# A nanobody against TerB, side chain by side chain

How do you grip a surface that is both greasy and acidic? This site on TerB sets exposed leucines beside aspartates and glutamates, so a binder has to cover hydrocarbon without stranding carboxylates that have given up their water. Every structure and binding effect we will discuss was computed, and none was measured.

Here is the target, TerB: MLGKLKQKLEGSMNRFKGKTDFLEAVCAAAALVAAADGEIEDAEIKATIQGISSNPVLAGAFPSRQIEQTLEQMFERTKGRAGRMGLYGEIDDIKDDPEMAETVYLTALDISESDGQIEPEEKAVLEKIAAKLGLNPANYDV

And here is the starting nanobody: QVQLVESGGGLVQAEGSLRLSCLVSGDIPAIYIMGWYRQAPGKQREFVARIIFSGTTKYADSVRGRFTISKDNSKKTLYLQMGSLQPEDTAVYYCRLSFLGDYWGQGTQVTVSS

Here is the predicted structure of the unmutated complex.
Amino acid sequence: MLGKLKQKLEGSMNRFKGKTDFLEAVCAAAALVAAADGEIEDAEIKATIQGISSNPVLAGAFPSRQIEQTLEQMFERTKGRAGRMGLYGEIDDIKDDPEMAETVYLTALDISESDGQIEPEEKAVLEKIAAKLGLNPANYDV
Amino acid sequence: QVQLVESGGGLVQAEGSLRLSCLVSGDIPAIYIMGWYRQAPGKQREFVARIIFSGTTKYADSVRGRFTISKDNSKKTLYLQMGSLQPEDTAVYYCRLSFLGDYWGQGTQVTVSS
């Protein structure tokens, strides 16, 4: 059952293979959510990247090394305000592709909820991501 | 196009159980969010439970611990197992799917007698 679901998700993600702007947008959204409550310590970053890298959206479209390298860069950019503004820019860059936009948002939501209820800081980031993508968070019961 | 058909509603006594099913027909996207909503007469439709494509769930406070949402992708079916039913759970229950559109079923009536 789980293997068949993973295969279906991976096949559906083939349309995103080679789409570097999509990879950057998903990784930017994931890093923003994961770092939403403030500084993430360097010791935690590697484990967090490995967890996000296994997300079926990313793993279904891109090689794991490319995902991990992109996430490392995005996590470094979360450490400053200018860096975070640039991360929202990566998300904004794909807003005109509705399938990419909704996929980026739902992946960020999935990551934020994977270990329980959404924290207030994560919810604020999800609201900003939704605004950049022209999406309404109420449509997803956030 | 996606169509949703709910079933499994009916009349049940308080403290009873029901299992609702939502059959999905058409081309189901791999990325989606599905859920159950309910509407009692004269009230606004309210959230009950939802499940993200990965299996992550969320519940309304009023049903947490009593209701369980699940899906079977091979059968294209979303489920709501409802336990410890009370008269205030009486409503029409709707299935919803969201991704590149917002799709609703026609609903199934659940009536819980005291």

Numbering runs sequentially along each chain, without an antibody scheme. Each mutant was made from the best design so far, the incumbent, and compared with it.

## Around the binding loops

We begin with A30→P in CDR1 together with I52→T in CDR2. Predicted affinity decreased sharply. A30 had rested against the target's L9, and I52 against its L109 and D110, but the mutant could not be placed reliably. Proline restricts the backbone and threonine offers less nonpolar surface, so either could have been responsible.

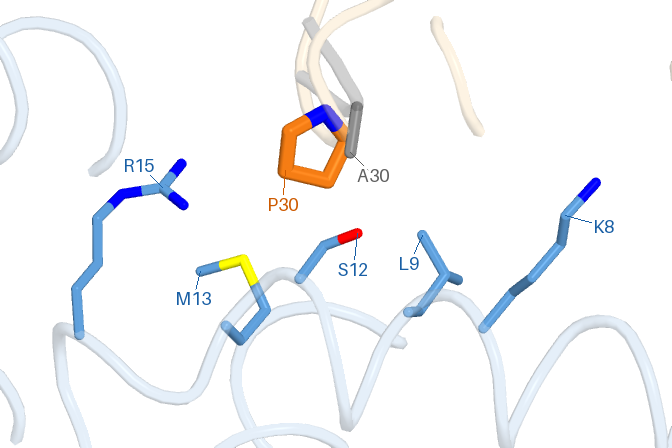
A30→P near the target's K8, L9, S12 and M13, with the old side chain gray, the new one orange and target residues blue. Throughout, dashed lines are the polar contacts of just the one model drawn; some don't hold up in repeat predictions, and the text doesn't count them.

T56→Y, in CDR2, was predicted to be strongly deleterious. The threonine had hydrogen-bonded to the target's D110 and leaned on E113. No dependable binding mode emerged with tyrosine, whose hydroxyl probably sat too far out to make the same bond.

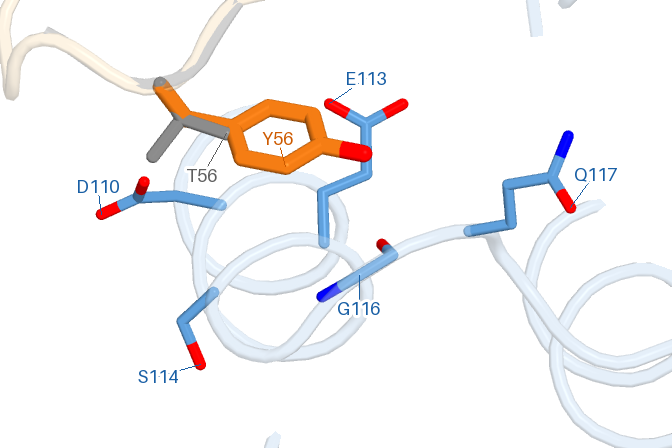
T56→Y laid onto the incumbent's pose, near the target's D110, E113 and S114.

In CDR3, F99→Y was predicted to be neutral. Phenylalanine had lain against the target's E99, E102 and L106. Tyrosine kept the glutamate contacts and hydrogen-bonded to E99 and T103, but both it and the binder's F53 lost touch with L106. Polar gains may have offset nonpolar losses, and the incumbent stayed.

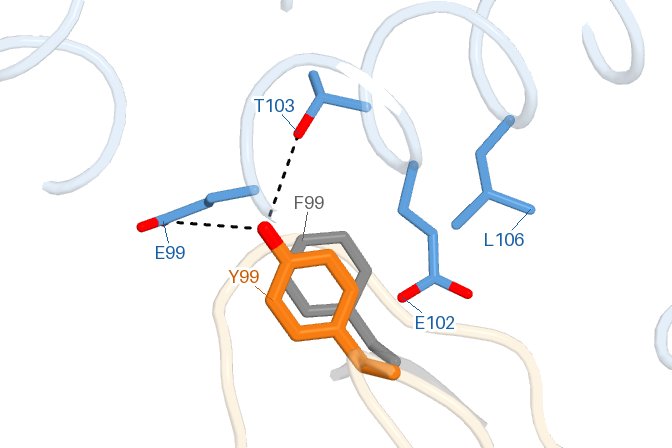
F99→Y beside the target's E99, E102, T103 and L106.

Next door, L100→F brought a large decrease in predicted affinity. Leucine had nestled against the target's P98 and E99 while its backbone hydrogen-bonded to E102. The mutant's placement was uncertain; perhaps a rigid ring could not fit while the backbone held that bond.

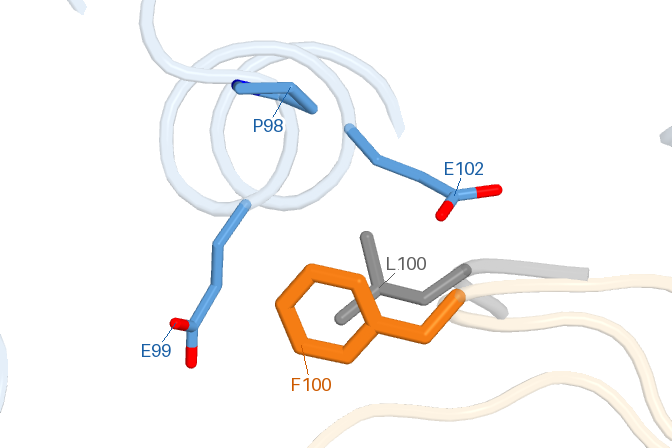
L100→F beside the target's P98, E99 and E102.

With R50→G, in CDR2, predicted affinity fell steeply. Arginine had formed a salt bridge with the target's E113 and hydrogen bonds to the backbone of Y140 and D141. Glycine gave no credible complex, plausibly because it left this polar patch without a side chain to pair with.

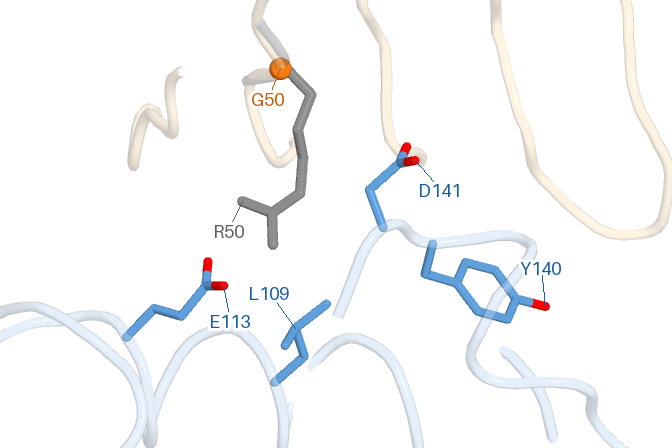
R50→G laid onto the incumbent's pose, near the target's E113, Y140 and D141.

Back in CDR3, L100→D was predicted to be highly deleterious. No trustworthy arrangement replaced leucine's contacts with the target's P98, E99 and E102. Aspartate is about as long as leucine, but it would bring negative charge to those glutamates and offer the proline little hydrocarbon.

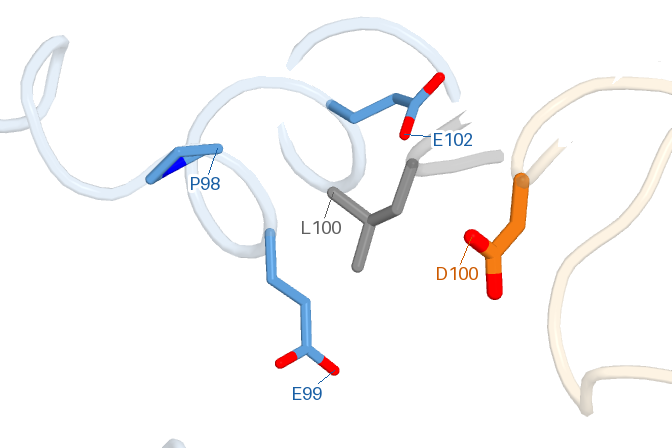
L100→D beside the target's P98, E99 and E102.

Y32→W, in CDR1, left predicted affinity essentially unchanged. Both rings only grazed the target's L106, although the binder's F53 lost its contact with that leucine. The larger ring apparently found nothing more to cover, and it was not kept.

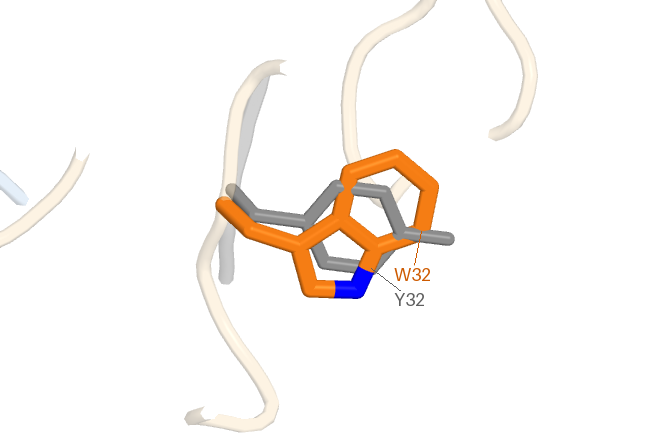
Y32→W, with no target residue close enough to be drawn.

## The acidic helix and the target's tail

R50→Y in CDR2, combined with S98→T in CDR3, decreased predicted affinity greatly. Arginine had linked the target's E113 to its tail at Y140 and D141, while serine only brushed N139. The mutant's binding mode was unresolved. A bulky ring at 50 was the more drastic change, but this pair could not separate the effects.

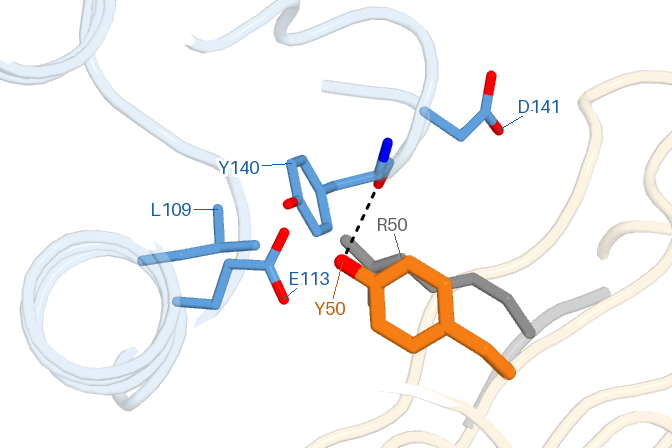
R50→Y near the target's L109, E113, Y140 and D141.

The pair K58→Y in CDR2 and R96→A in CDR3 was predicted to be severely deleterious. Lysine had hydrogen-bonded to the backbone of the target's D141, and arginine to that of N139. The mutant had no convincing position on TerB. Removing positive donors from an acidic tail may explain this, though neither mutation was tested alone.

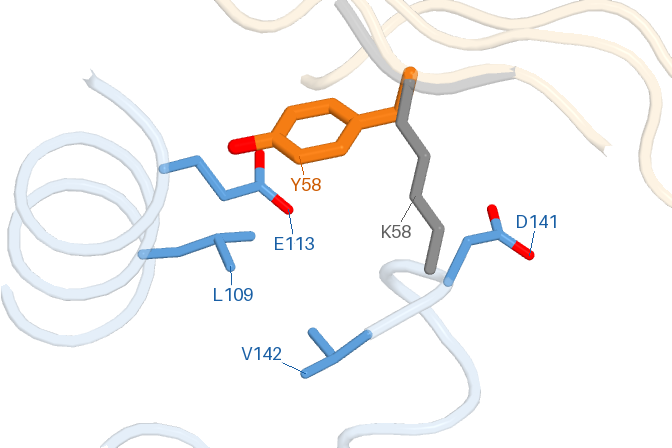
K58→Y laid onto the incumbent's pose, near the target's E113, D141 and V142.

For S54→K, in the binder's CDR2, predicted affinity dropped a long way. Serine had hydrogen-bonded to the target's D110, and lysine yielded no reliable complex. You might expect a positive charge to suit an aspartate, but this spot probably required a short side chain.

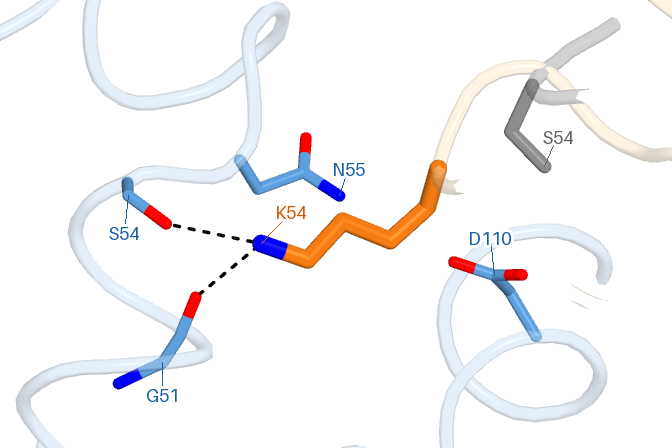
The binder's S54→K near the target's G51, S54, N55 and D110.

S54→E in CDR2 with F99→R in CDR3 was predicted to be strongly deleterious. The serine had bonded to the target's D110, and the phenylalanine had covered E99, E102 and L106; what replaced these contacts could not be established. Glutamate might repel D110, but the pair alone could not assign blame.

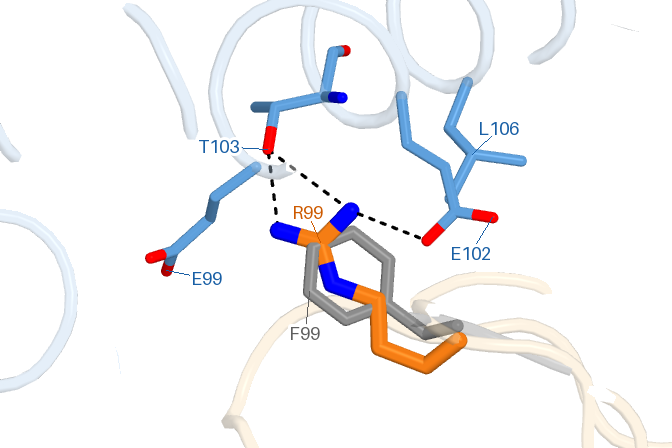
F99→R near the target's E99, E102, T103 and L106.

I52→P, in CDR2, produced a large decrease in predicted affinity. Isoleucine had lain across the target's L109 and D110, and the mutant found no well-defined fit. Proline likely covered less of that helix, and may have distorted the loop carrying the binder's S54 and T56.

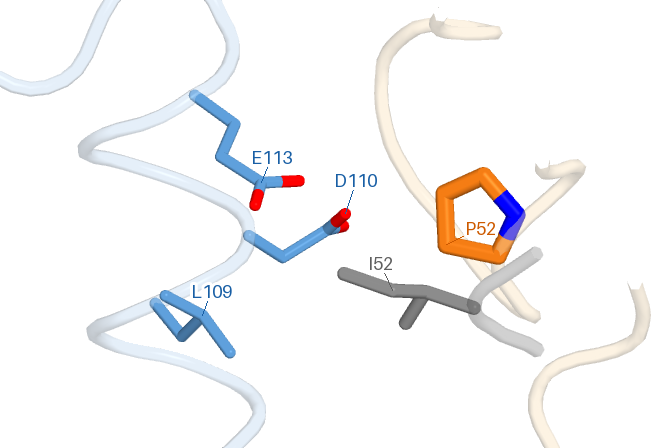
I52→P beside the target's L109, D110 and E113.

## CDR1 and its neighbors

A30→L, in CDR1, decreased predicted affinity. Alanine had touched only the target's L9, whereas leucine also reached K8 and S12. The contacts did not explain the loss, and they remind us that touching more residues need not help.

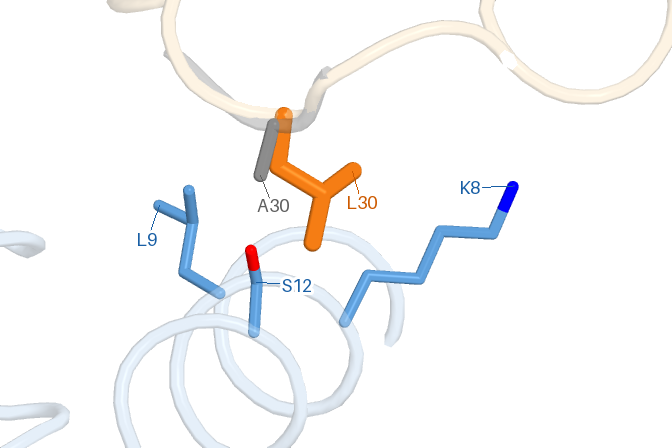
A30→L beside the target's K8, L9 and S12.

I33→L in CDR1 together with S98→T in CDR3 increased predicted affinity. Leucine kept isoleucine's contact with the target's Y140 and added L106. Threonine settled against Y140, where serine had only skimmed N139. Meanwhile, the binder's I31 traded the target's M13 for V57, which the binder's F53 let go.

Closer nonpolar packing around Y140 was a plausible cause, though neither mutation could claim it alone. Both entered the new incumbent, and threonine's presence here suggested that R50→Y had been the trouble in the earlier pair.

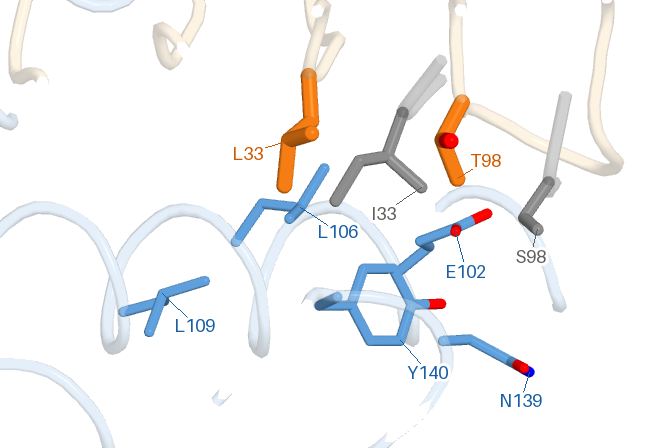
I33→L and S98→T near the target's L106, L109, N139 and Y140.

D27→Y, in CDR1, was predicted to be deleterious. Aspartate had made no lasting contact, while tyrosine lay against the target's K8. That new contact did not account for the result; losing a negative charge near the target's lysines was one possibility.

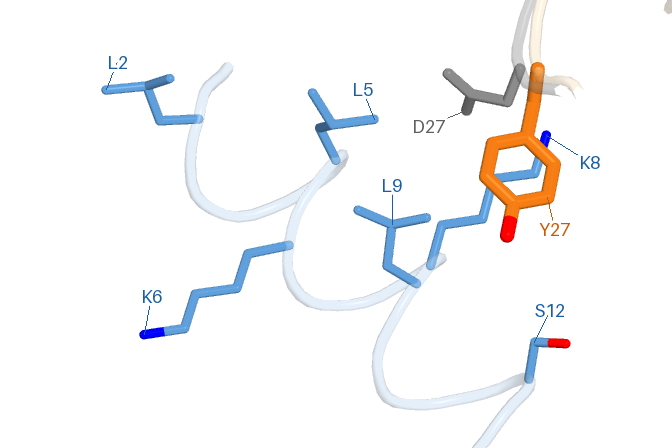
D27→Y near the target's L5, K6, K8 and L9.

## Across the central helix

With F99→R alone, in CDR3, predicted affinity increased. Arginine gave up phenylalanine's contact with the target's L106 but stayed against E99 and E102. It formed a salt bridge with E102 and hydrogen-bonded to T103 and the backbone of E99, while the binder's L100 gained side-chain contact with E102.

Tyrosine had also reached T103, without predicted benefit, so charge was probably the difference. R99 joined the incumbent, leaving S54→E the likelier culprit in their earlier pairing.

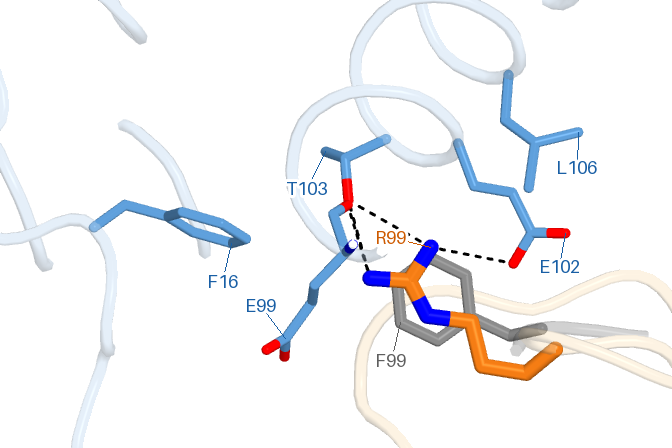
F99→R beside the target's E99, E102, T103 and L106.

F53→L, in CDR2, decreased predicted affinity. Leucine kept phenylalanine's contact with the target's L106 and added T107 and D110. The backbone of the binder's S54 gained a hydrogen bond to D110, while its R99 lost packing against E102. These contacts gave no clear explanation, though the broad ring may have filled the space better.

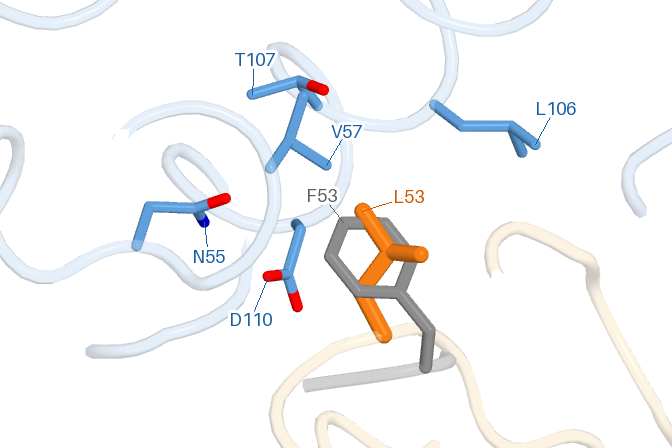
F53→L near the target's V57, L106, T107 and D110.

R50→H, in CDR2, was predicted to be beneficial. In the incumbent, arginine had a salt bridge to the target's E113 and a hydrogen bond to the backbone of Y140. Histidine instead lay against both E113 and D141 and hydrogen-bonded to each. The binder's K58 gained contact with E113 and its framework R64 with Q117, while its F53 lost L106.

Set beside glycine and tyrosine, this suggested that the site rewarded a well-fitting hydrogen-bonding side chain, with no strict need for a salt bridge. H50 was carried forward.

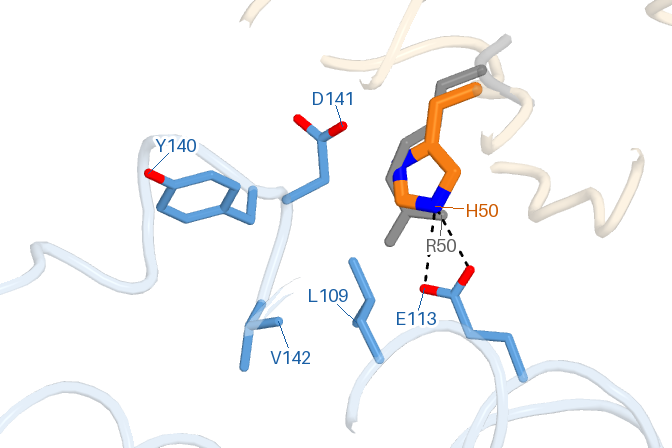
R50→H beside the target's E113, Y140, D141 and V142.

## The whole interface

The best design overall carried I33→L, R50→H, S98→T and F99→R. Its interface was modelled with confidence, and its predicted affinity was far higher than at the start.

Here is its sequence: QVQLVESGGGLVQAEGSLRLSCLVSGDIPAIYLMGWYRQAPGKQREFVAHIIFSGTTKYADSVRGRFTISKDNSKKTLYLQMGSLQPEDTAVYYCRLTRLGDYWGQGTQVTVSS

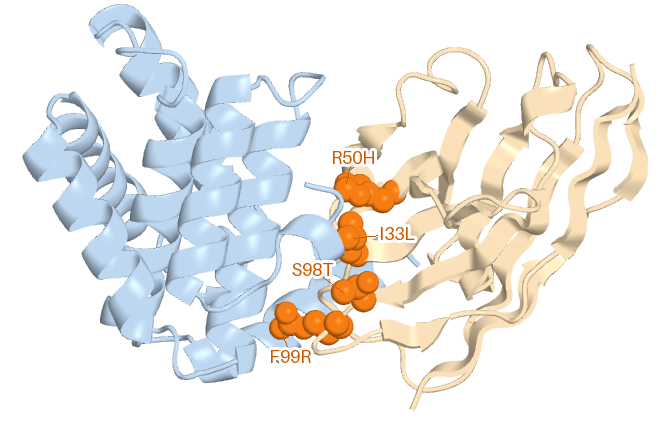
The final complex, with TerB pale blue, the nanobody pale orange and the side chains that differ from the start as orange spheres.

So what does TerB want? On its acidic side, the predictions favor donors of the right reach: histidine at binder position 50 for the target's E113 and D141, short hydroxyls at 54 and 56 for D110, and arginine at 99 for E99, E102 and T103. The binder's Y37, K58 and R96 also held the target's tail in the model, though their individual contributions were not isolated.

For nonpolar contact, the predictions favor leucine at binder position 33 with threonine at 98 against the target's Y140, isoleucine at 52 against L109, phenylalanine at 53 against L9 and V57, and leucine at 100 against P98.

They argue against bulk at binder positions 27 and 30, proline at 52, long charged side chains at 54, tyrosine at 56, an aromatic ring or an acid at 100, and stripping the side chain from 50. Throughout, the predictions favor matching size and polarity to each patch over simply touching more of the target.